Amino acid swaps in a minibinder against a cyanobacterial polyketide cyclase / dehydrase

The target is a polyketide cyclase / dehydrase and lipid transport protein from Cyanobacteriota, or possibly one domain of it.

Target sequence: MNATEKANSIEVATKIAAIASLFKHQFPIAKADLSPWADDSCTRELVDPDSIDISFNFPGVNKNITSRSVLLQIRFYEGKLIGIESSGFGYQGKQWSLSTVENWEFVGDFPPNEVFANKLRRVYRDIFELFQAN

Starting binder sequence: QSEAERRLSYLESQSPDSPLLREFIRALKELVRQGKEPPKEIKKLLIKYVVQGDEEEESEEERERELRRAIRRVRRLVRAQ

Computed backbone of the complex, before any changes:
Amino acid sequence: MNATEKANSIEVATKIAAIASLFKHQFPIAKADLSPWADDSCTRELVDPDSIDISFNFPGVNKNITSRSVLLQIRFYEGKLIGIESSGFGYQGKQWSLSTVENWEFVGDFPPNEVFANKLRRVYRDIFELFQAN
Amino acid sequence: QSEAERRLSYLESQSPDSPLLREFIRALKELVRQGKEPPKEIKKLLIKYVVQGDEEEESEEERERELRRAIRRVRRLVRAQ
């Protein structure tokens, strides 16, 4: 579900802010879109109501950042983080996907290069560490 | 220390170039320590200035004025019995 729609409490608002901050730490030029899902029937079929969904747009040219946007879907069960689904998009559509509940591999016709992939994996791990507060 | 308080401390550390934003986050931490829920508008401002930063088309003067009002509002809530 769009992150902006879930920001009803300080607990969720700080989750959204921290996730975005962790992403922008690795990708300072990225711009967060807290409402990545358009209001149409095709898009609604993809929306998980129990997720926090944020897209990050890359407005500049960078030889190591080969996607125009990256979607993060942070999935929760009973308030606990259970996984991250991530997808990269370019001008011609979806380039790659990754699921942390599978094998953490980038799958698709245009996977990220080594530099991009390493930064993305750092974001994913930092999100897991943030939500595994003991 | 609550989860929200810990996240606010992290966010404060990521705002080195904005003294007013750090002051706002510190005031929010105090409210959260008291177990009080911030108003909806205050939560929106946290997201606006932490996540979206200078994506908004506001002047620096407008941003500072808004943050100062928000800090005063949060501090009044902290002092309320």
């Amino acid at each position: 579900m769009n992150a902006t729609e879930k920001a009803n409490s300080i607990e969720v608002a700080t989750k959204i802010a921290a996730i975005a901050s962790l992403f922008k730490h690795q990708f300072p030029i990225a711009k967060a879109d807290l409402s990545p899902w358009a209001d149409d029937s095709c898009t609604r079929e993809l929306v998980d109501p129990d997720s926090i969904d944020i897209s990050f747009n890359f407005p500049g040219v960078n030889k190591n950042i080969t996607s125009r946007s990256v979607l993060l879907q942070i999935r929760f069960y009973e308030g606990k983080l259970i996984g991250i689904e991530s997808s990269g998009f370019g001008y011609q559509g979806k380039q790659w996907s990754l699921s942390t509940v599978e094998n953490w591999e980038f799958v698709g016709d245009f996977p990220p290069n080594e530099v991009f992939a390493n930064k993305l994996r750092r974001v994913y791990r930092d999100i897991f560490e943030l939500f595994q507060a003991n | 220390q609550s989860e929200a308080e810990r996240r606010l401390s992290y966010l404060e550390s990521q705002s080195p170039d904005s003294p007013l934003l750090r002051e706002f986050i510190r005031a929010l931490k105090e409210l959260v320590r008291q177990g009080k829920e911030p108003p909806k508008e205050i939560k929106k401002l946290l997201i606006k200035y932490v996540v979206q930063g200078d994506e908004e088309e506001e002047s620096e003067e407008e941003r500072e004025r808004e943050l100062r009002r928000a800090i005063r509002r949060v501090r009044r809530l902290v002092r309320a019995q």

All structures, and all gains, losses and neutral effects on binding, are computed rather than measured.

The first mutant carries the binder swaps R6->V and K43->P and is predicted to bind about as well as the starting design, which is retained. In helix 1, valine loses the arginine's contact with target A133. In helix 3, proline stays against target N8, S9 and I10 but gives up the lysine's contact with A13 and its hydrogen bond to the N8 backbone. Neither long, basic side chain appears essential.

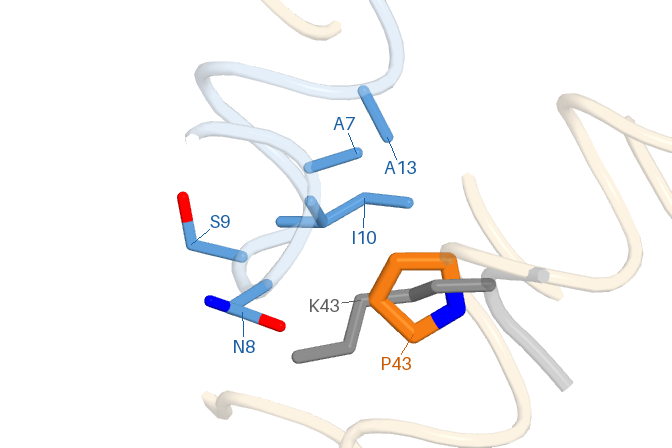
Binder swap K43->P near target N8, S9, I10 and A13, with the old side chain in gray, the new one in orange and target residues in blue. Only one of the repeated predictions is pictured each time, with dashes for its possible hydrogen bonds; a bond that most other predictions lack is treated as absent in the text.

Combining K43->N, Q52->L and E55->D in helix 3 is predicted to strengthen binding, and this mutant becomes the best design so far. Leucine rests against target L34, which the glutamine only grazed. Asparagine keeps contact with target I10 and A13 without the hydrogen bond to N8, and the shorter aspartate lets go of target K31. Binder R6 also gains a hydrogen bond to the target L130 backbone. The hydrophobic pairing of the leucines is a plausible source of the gain, although no swap is tested alone.

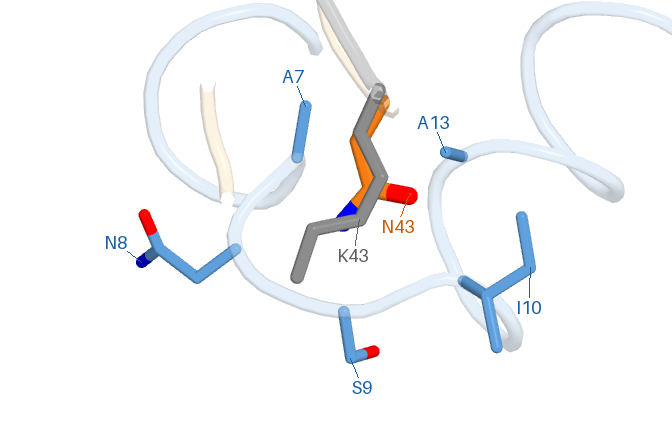
Binder swap K43->N beside target N8, S9, I10 and A13.

With L8->Q in helix 1 and E37->Y in the loop before helix 3, the mutant is predicted to bind much worse and is discarded. Glutamine loses the leucine's contact with target T14. Tyrosine still meets target I10 but lacks the glutamate's hydrogen bond to its backbone and the contact with S9. The binder also docks differently, so these losses could be either causes or consequences of the shift.

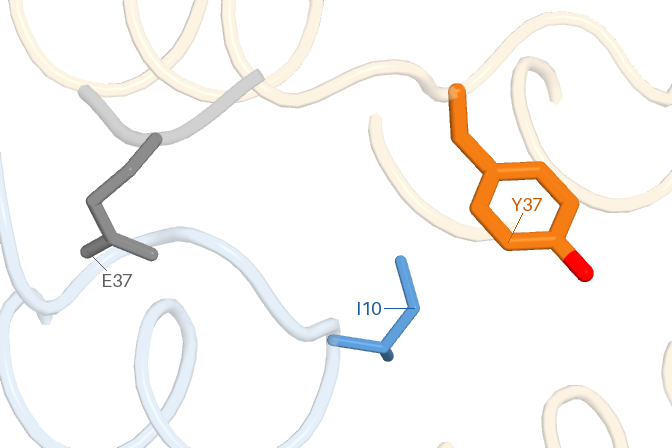
Binder swap E37->Y near target I10, with the old binder superimposed on the new pose.

The swaps E37->N, K40->N and I47->W are together predicted to weaken binding and are not kept. Binder N37 hydrogen bonds to the backbone of target N8 and I10, while N40 retains only a marginal contact with that loop. In helix 3, tryptophan keeps the isoleucine's partners, target A13 and I16, and extends to T4, A7 and L34. The wider contacts do not explain the outcome, though the bulky ring may fit poorly here.

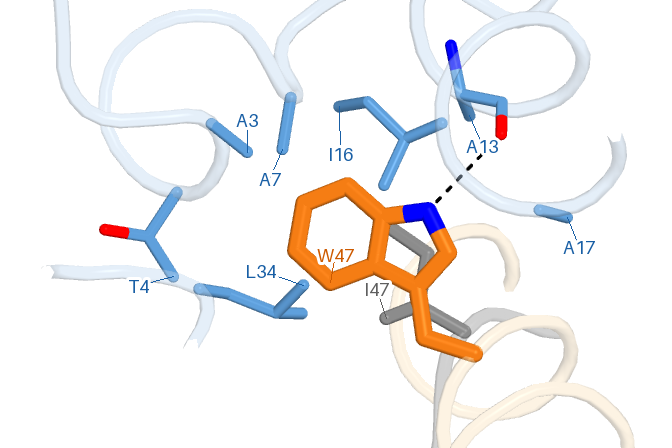
Binder swap I47->W among target T4, A7, A13, I16 and L34.

A mutant bearing L11->I, L46->F and L52->I is predicted to bind worse and is set aside. Binder position 11 touches target A17 with either side chain. Phenylalanine spreads over target A13, T14 and A17, but its helix 3 neighbors N43 and V50 lose their contacts, which suggests crowding. Isoleucine at 52 loses target L34, so side-chain shape may matter there as well as hydrophobicity.

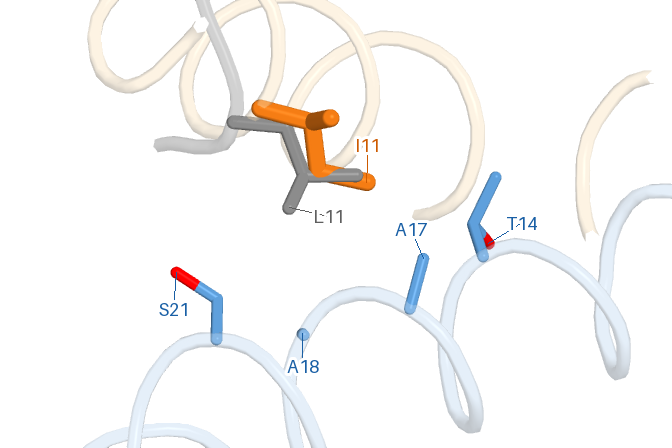
Binder swap L11->I facing target T14, A17, A18 and S21.

Introducing S13->A in helix 1 and D54->P in helix 3 leaves predicted binding about the same, and the best design so far stands. Neither position engages the target consistently before or after the swap, which probably explains the tolerance. Binder Y10 loses its contact with target S21 at no evident cost.

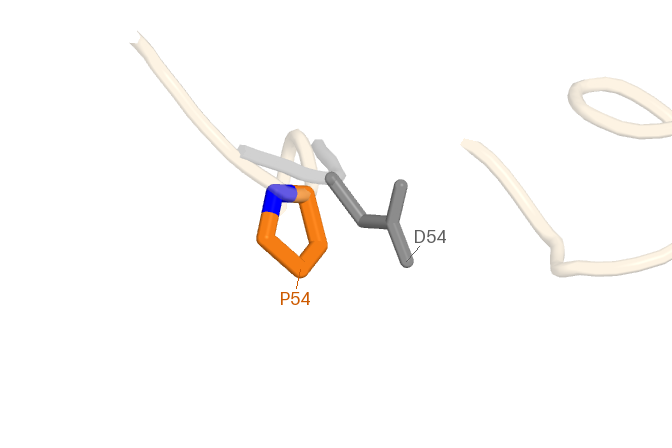
Binder swap D54->P, with no target residue close enough to be drawn.

The pair R7->S and L52->F is predicted to strengthen binding, and both swaps enter the best design so far. The arginine in helix 1 made a salt bridge with target E11 and hydrogen bonds to E11 and T14, but also lay near the positive charge of target K15. Serine simply sits against T14, and binder E3 now forms a salt bridge with K15, though it also approaches the acidic E11. Phenylalanine covers target A32 as well as L34. Relief of repulsion at K15, broader hydrophobic contact, or both could account for the gain.

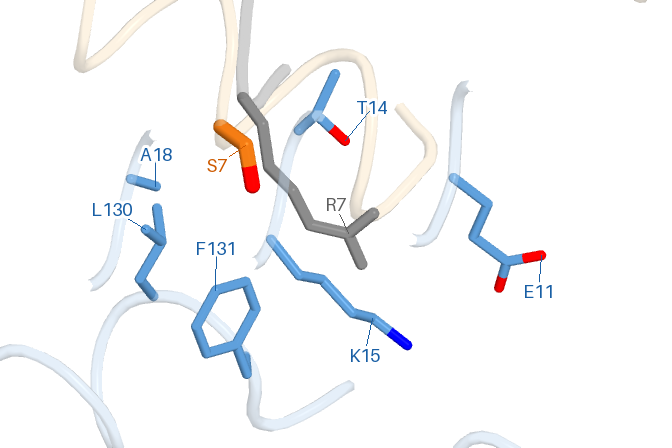
Binder swap R7->S near target E11, T14, K15 and F131.

The next mutant combines the reversions S7->R and F52->L with the loop swap E56->S. It is predicted to bind much worse and is dropped. Arginine regains its salt bridge with target E11 but again lies near K15, whose salt bridge with binder E3 disappears. Leucine at 52 makes no lasting contact this time. The loss exceeds the preceding gain, hinting that E56->S also contributes, although position 56 has no stable target contact that would explain this.

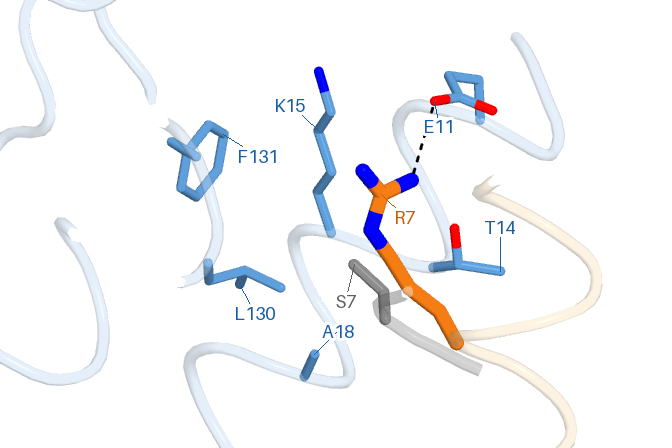
Binder swap S7->R near target E11, T14, K15 and F131.

Swapping L8->S and L46->V is predicted to weaken binding greatly, so both leucines stay. They approach target T14 from helices 1 and 3, and neither smaller replacement maintains that contact. The leucines probably provide a nonpolar surface for the threonine's methyl group, and they may also help hold the binder's helices together.

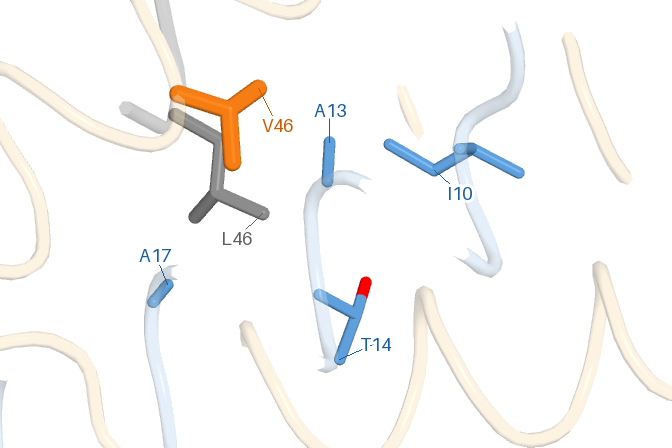
Binder swap L46->V opposite target I10, A13, T14 and A17.

The helix 1 mutant with L8->Q and Y10->S is predicted to bind much worse and is not carried forward. Tyrosine lay against target S21 and L22 and hydrogen bonded to S21, whereas serine only brushes L130. Glutamine still touches target T14, but brings a polar amide to a formerly hydrophobic position. Losing the aromatic ring may be costly, yet L8->Q also appears in an earlier large loss, so the effect cannot be assigned to Y10->S alone.

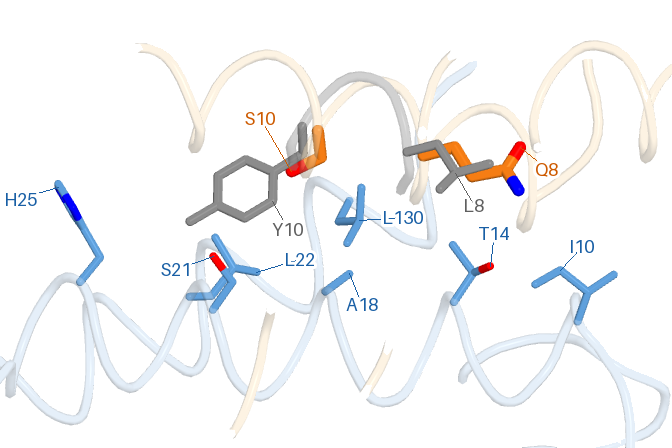
Binder swaps Y10->S and L8->Q with target T14, S21, L22 and L130.

Together, K40->G and D54->E in helix 3 have little predicted effect on binding, and neither is adopted. Glycine removes only a glancing contact with target N8, and position 54 remains clear of the target with either acidic side chain. Both positions appear peripheral to the interface.

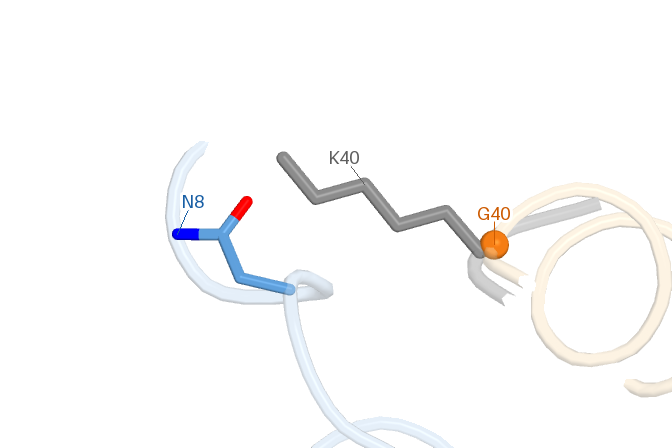
Binder swap K40->G beside target N8.

A mutant with E3->M and A4->D, early in helix 1, is predicted to bind about as well as the best design so far, which stays in place. Methionine keeps the contact with target F131 while shedding both the salt bridge to K15 and the like-charge approach to E11, changes that may cancel. Aspartate comes against target E11 despite their shared charge. The salt bridge from binder E3 thus seems dispensable.

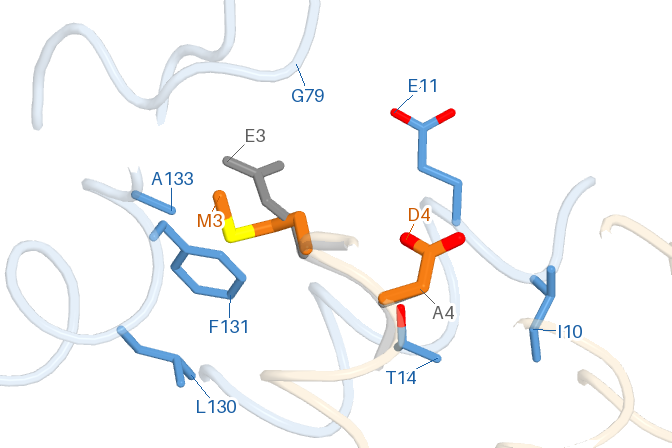
Binder swaps E3->M and A4->D near target I10, E11, T14 and F131.

The helix 3 swaps K40->R and V51->T are predicted to weaken binding and are left out. Arginine, like lysine, only skims the target loop around N8. Threonine keeps the valine's contact with target A20, but the backbone hydrogen bond to target K24 is lost. So are the hydrogen bond from binder R6 to target L130 and a salt bridge from binder D55 to target K31. A hydroxyl in place of a methyl group may suit the nonpolar surface at A20 less well and shift the helix.

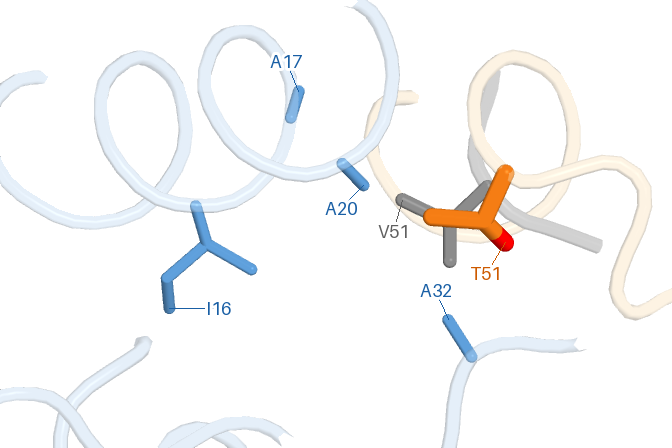
Binder swap V51->T facing target I16, A17, A20 and A32.

With S7->A, L46->A and F52->A, the mutant is predicted to bind much worse and is discarded. Alanine at 7 touches target T14 as serine did. By contrast, alanine at 46 no longer reaches T14, and alanine at 52 leaves target A32 and L34 without its cover. Truncating the two large hydrophobic side chains in helix 3 is the likelier cause, though their shares cannot be separated.

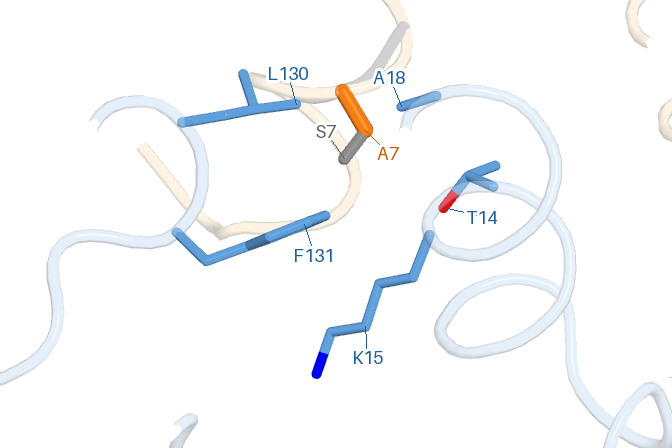
Binder swap S7->A near target T14, K15 and A18.

Making R6->Q and S7->V in helix 1 leaves predicted binding essentially unchanged, and the best design so far is retained. Glutamine loses the hydrogen bond to the target L130 backbone, while valine preserves the contact with target T14. A hydrogen bond from binder Q14 to target H25 also disappears. These polar contacts seem to contribute little, and position 7 apparently does not need a hydroxyl.

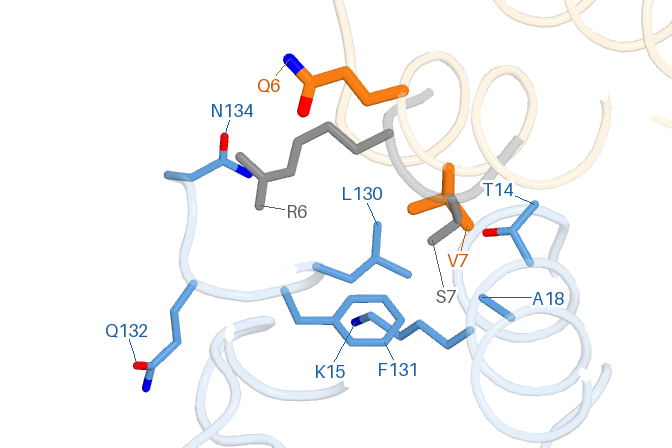
Binder swaps S7->V and R6->Q with target T14, K15, L130 and N134.

The combination of R6->F in helix 1 and V32->A in helix 2 is predicted to weaken binding and is not kept. Phenylalanine trades the hydrogen bond to target L130 for contact with A133, and alanine loses the valine's contact with target I10. Since mutants with valine or glutamine at position 6 are neutral, reduced hydrophobic cover of I10 is the more likely explanation, although a cost from the phenylalanine is not excluded.

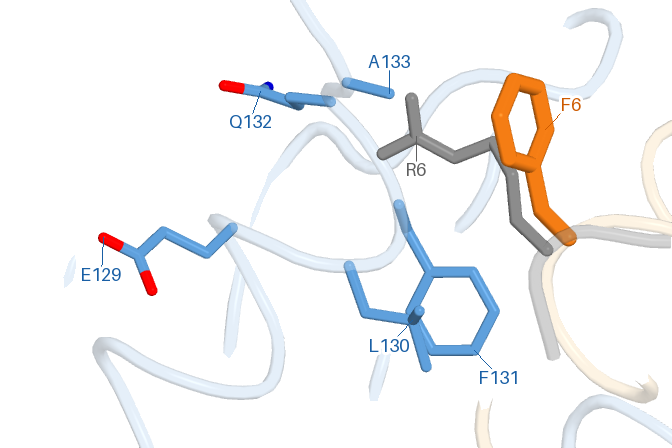
Binder swap R6->F near target L130, F131 and A133.

The best design overall is the mutant produced by R7->S and L52->F. It differs from the start by R7->S, K43->N, Q52->F and E55->D, and it is predicted to bind better than the starting design, with a confidently modelled interface.

Final binder sequence: QSEAERSLSYLESQSPDSPLLREFIRALKELVRQGKEPPKEINKLLIKYVVFGDDEEESEEERERELRRAIRRVRRLVRAQ

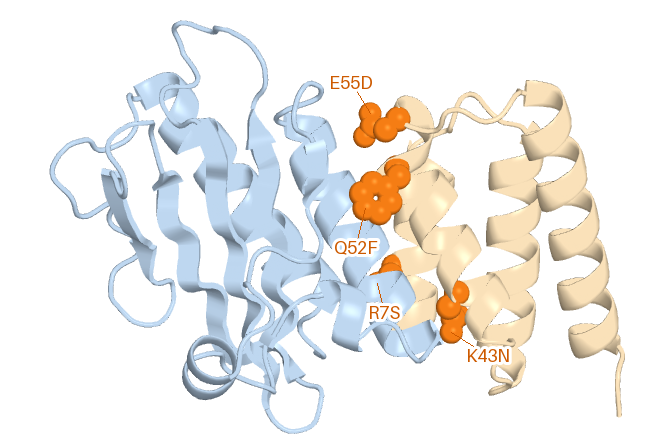
The final complex, with the target in pale blue, the binder in pale orange and the side chains that differ from the start as orange spheres.

The predictions favor a binder that lays well-fitted, mostly nonpolar side chains along the target helix from I10 to H25, although each preference is inferred from swaps made in combination. Binder L8 and L46 meet target T14, V32 covers target I10, L11 and V50 meet target A17, I47 lies against target A13 and I16, and V51 meets target A20. Aromatic rings suit binder position 52, over target A32 and L34, and position 10, beside target S21 and L22. A compact residue such as serine or valine suits position 7, and glutamate at 37 supplies a hydrogen bond to the target I10 backbone. Binder positions 3, 4, 6, 13, 40, 43 and 54 accept at least some variation.

The predictions disfavor mutants that shrink the side chains at binder positions 8, 10, 32, 46 and 52, put polar groups at 8 or 51, or place an arginine at 7 beside target K15. Large aromatic rings at 46 or 47 also accompany weaker predicted binding despite their added contacts, which suggests that fit along this helix matters more than sheer bulk.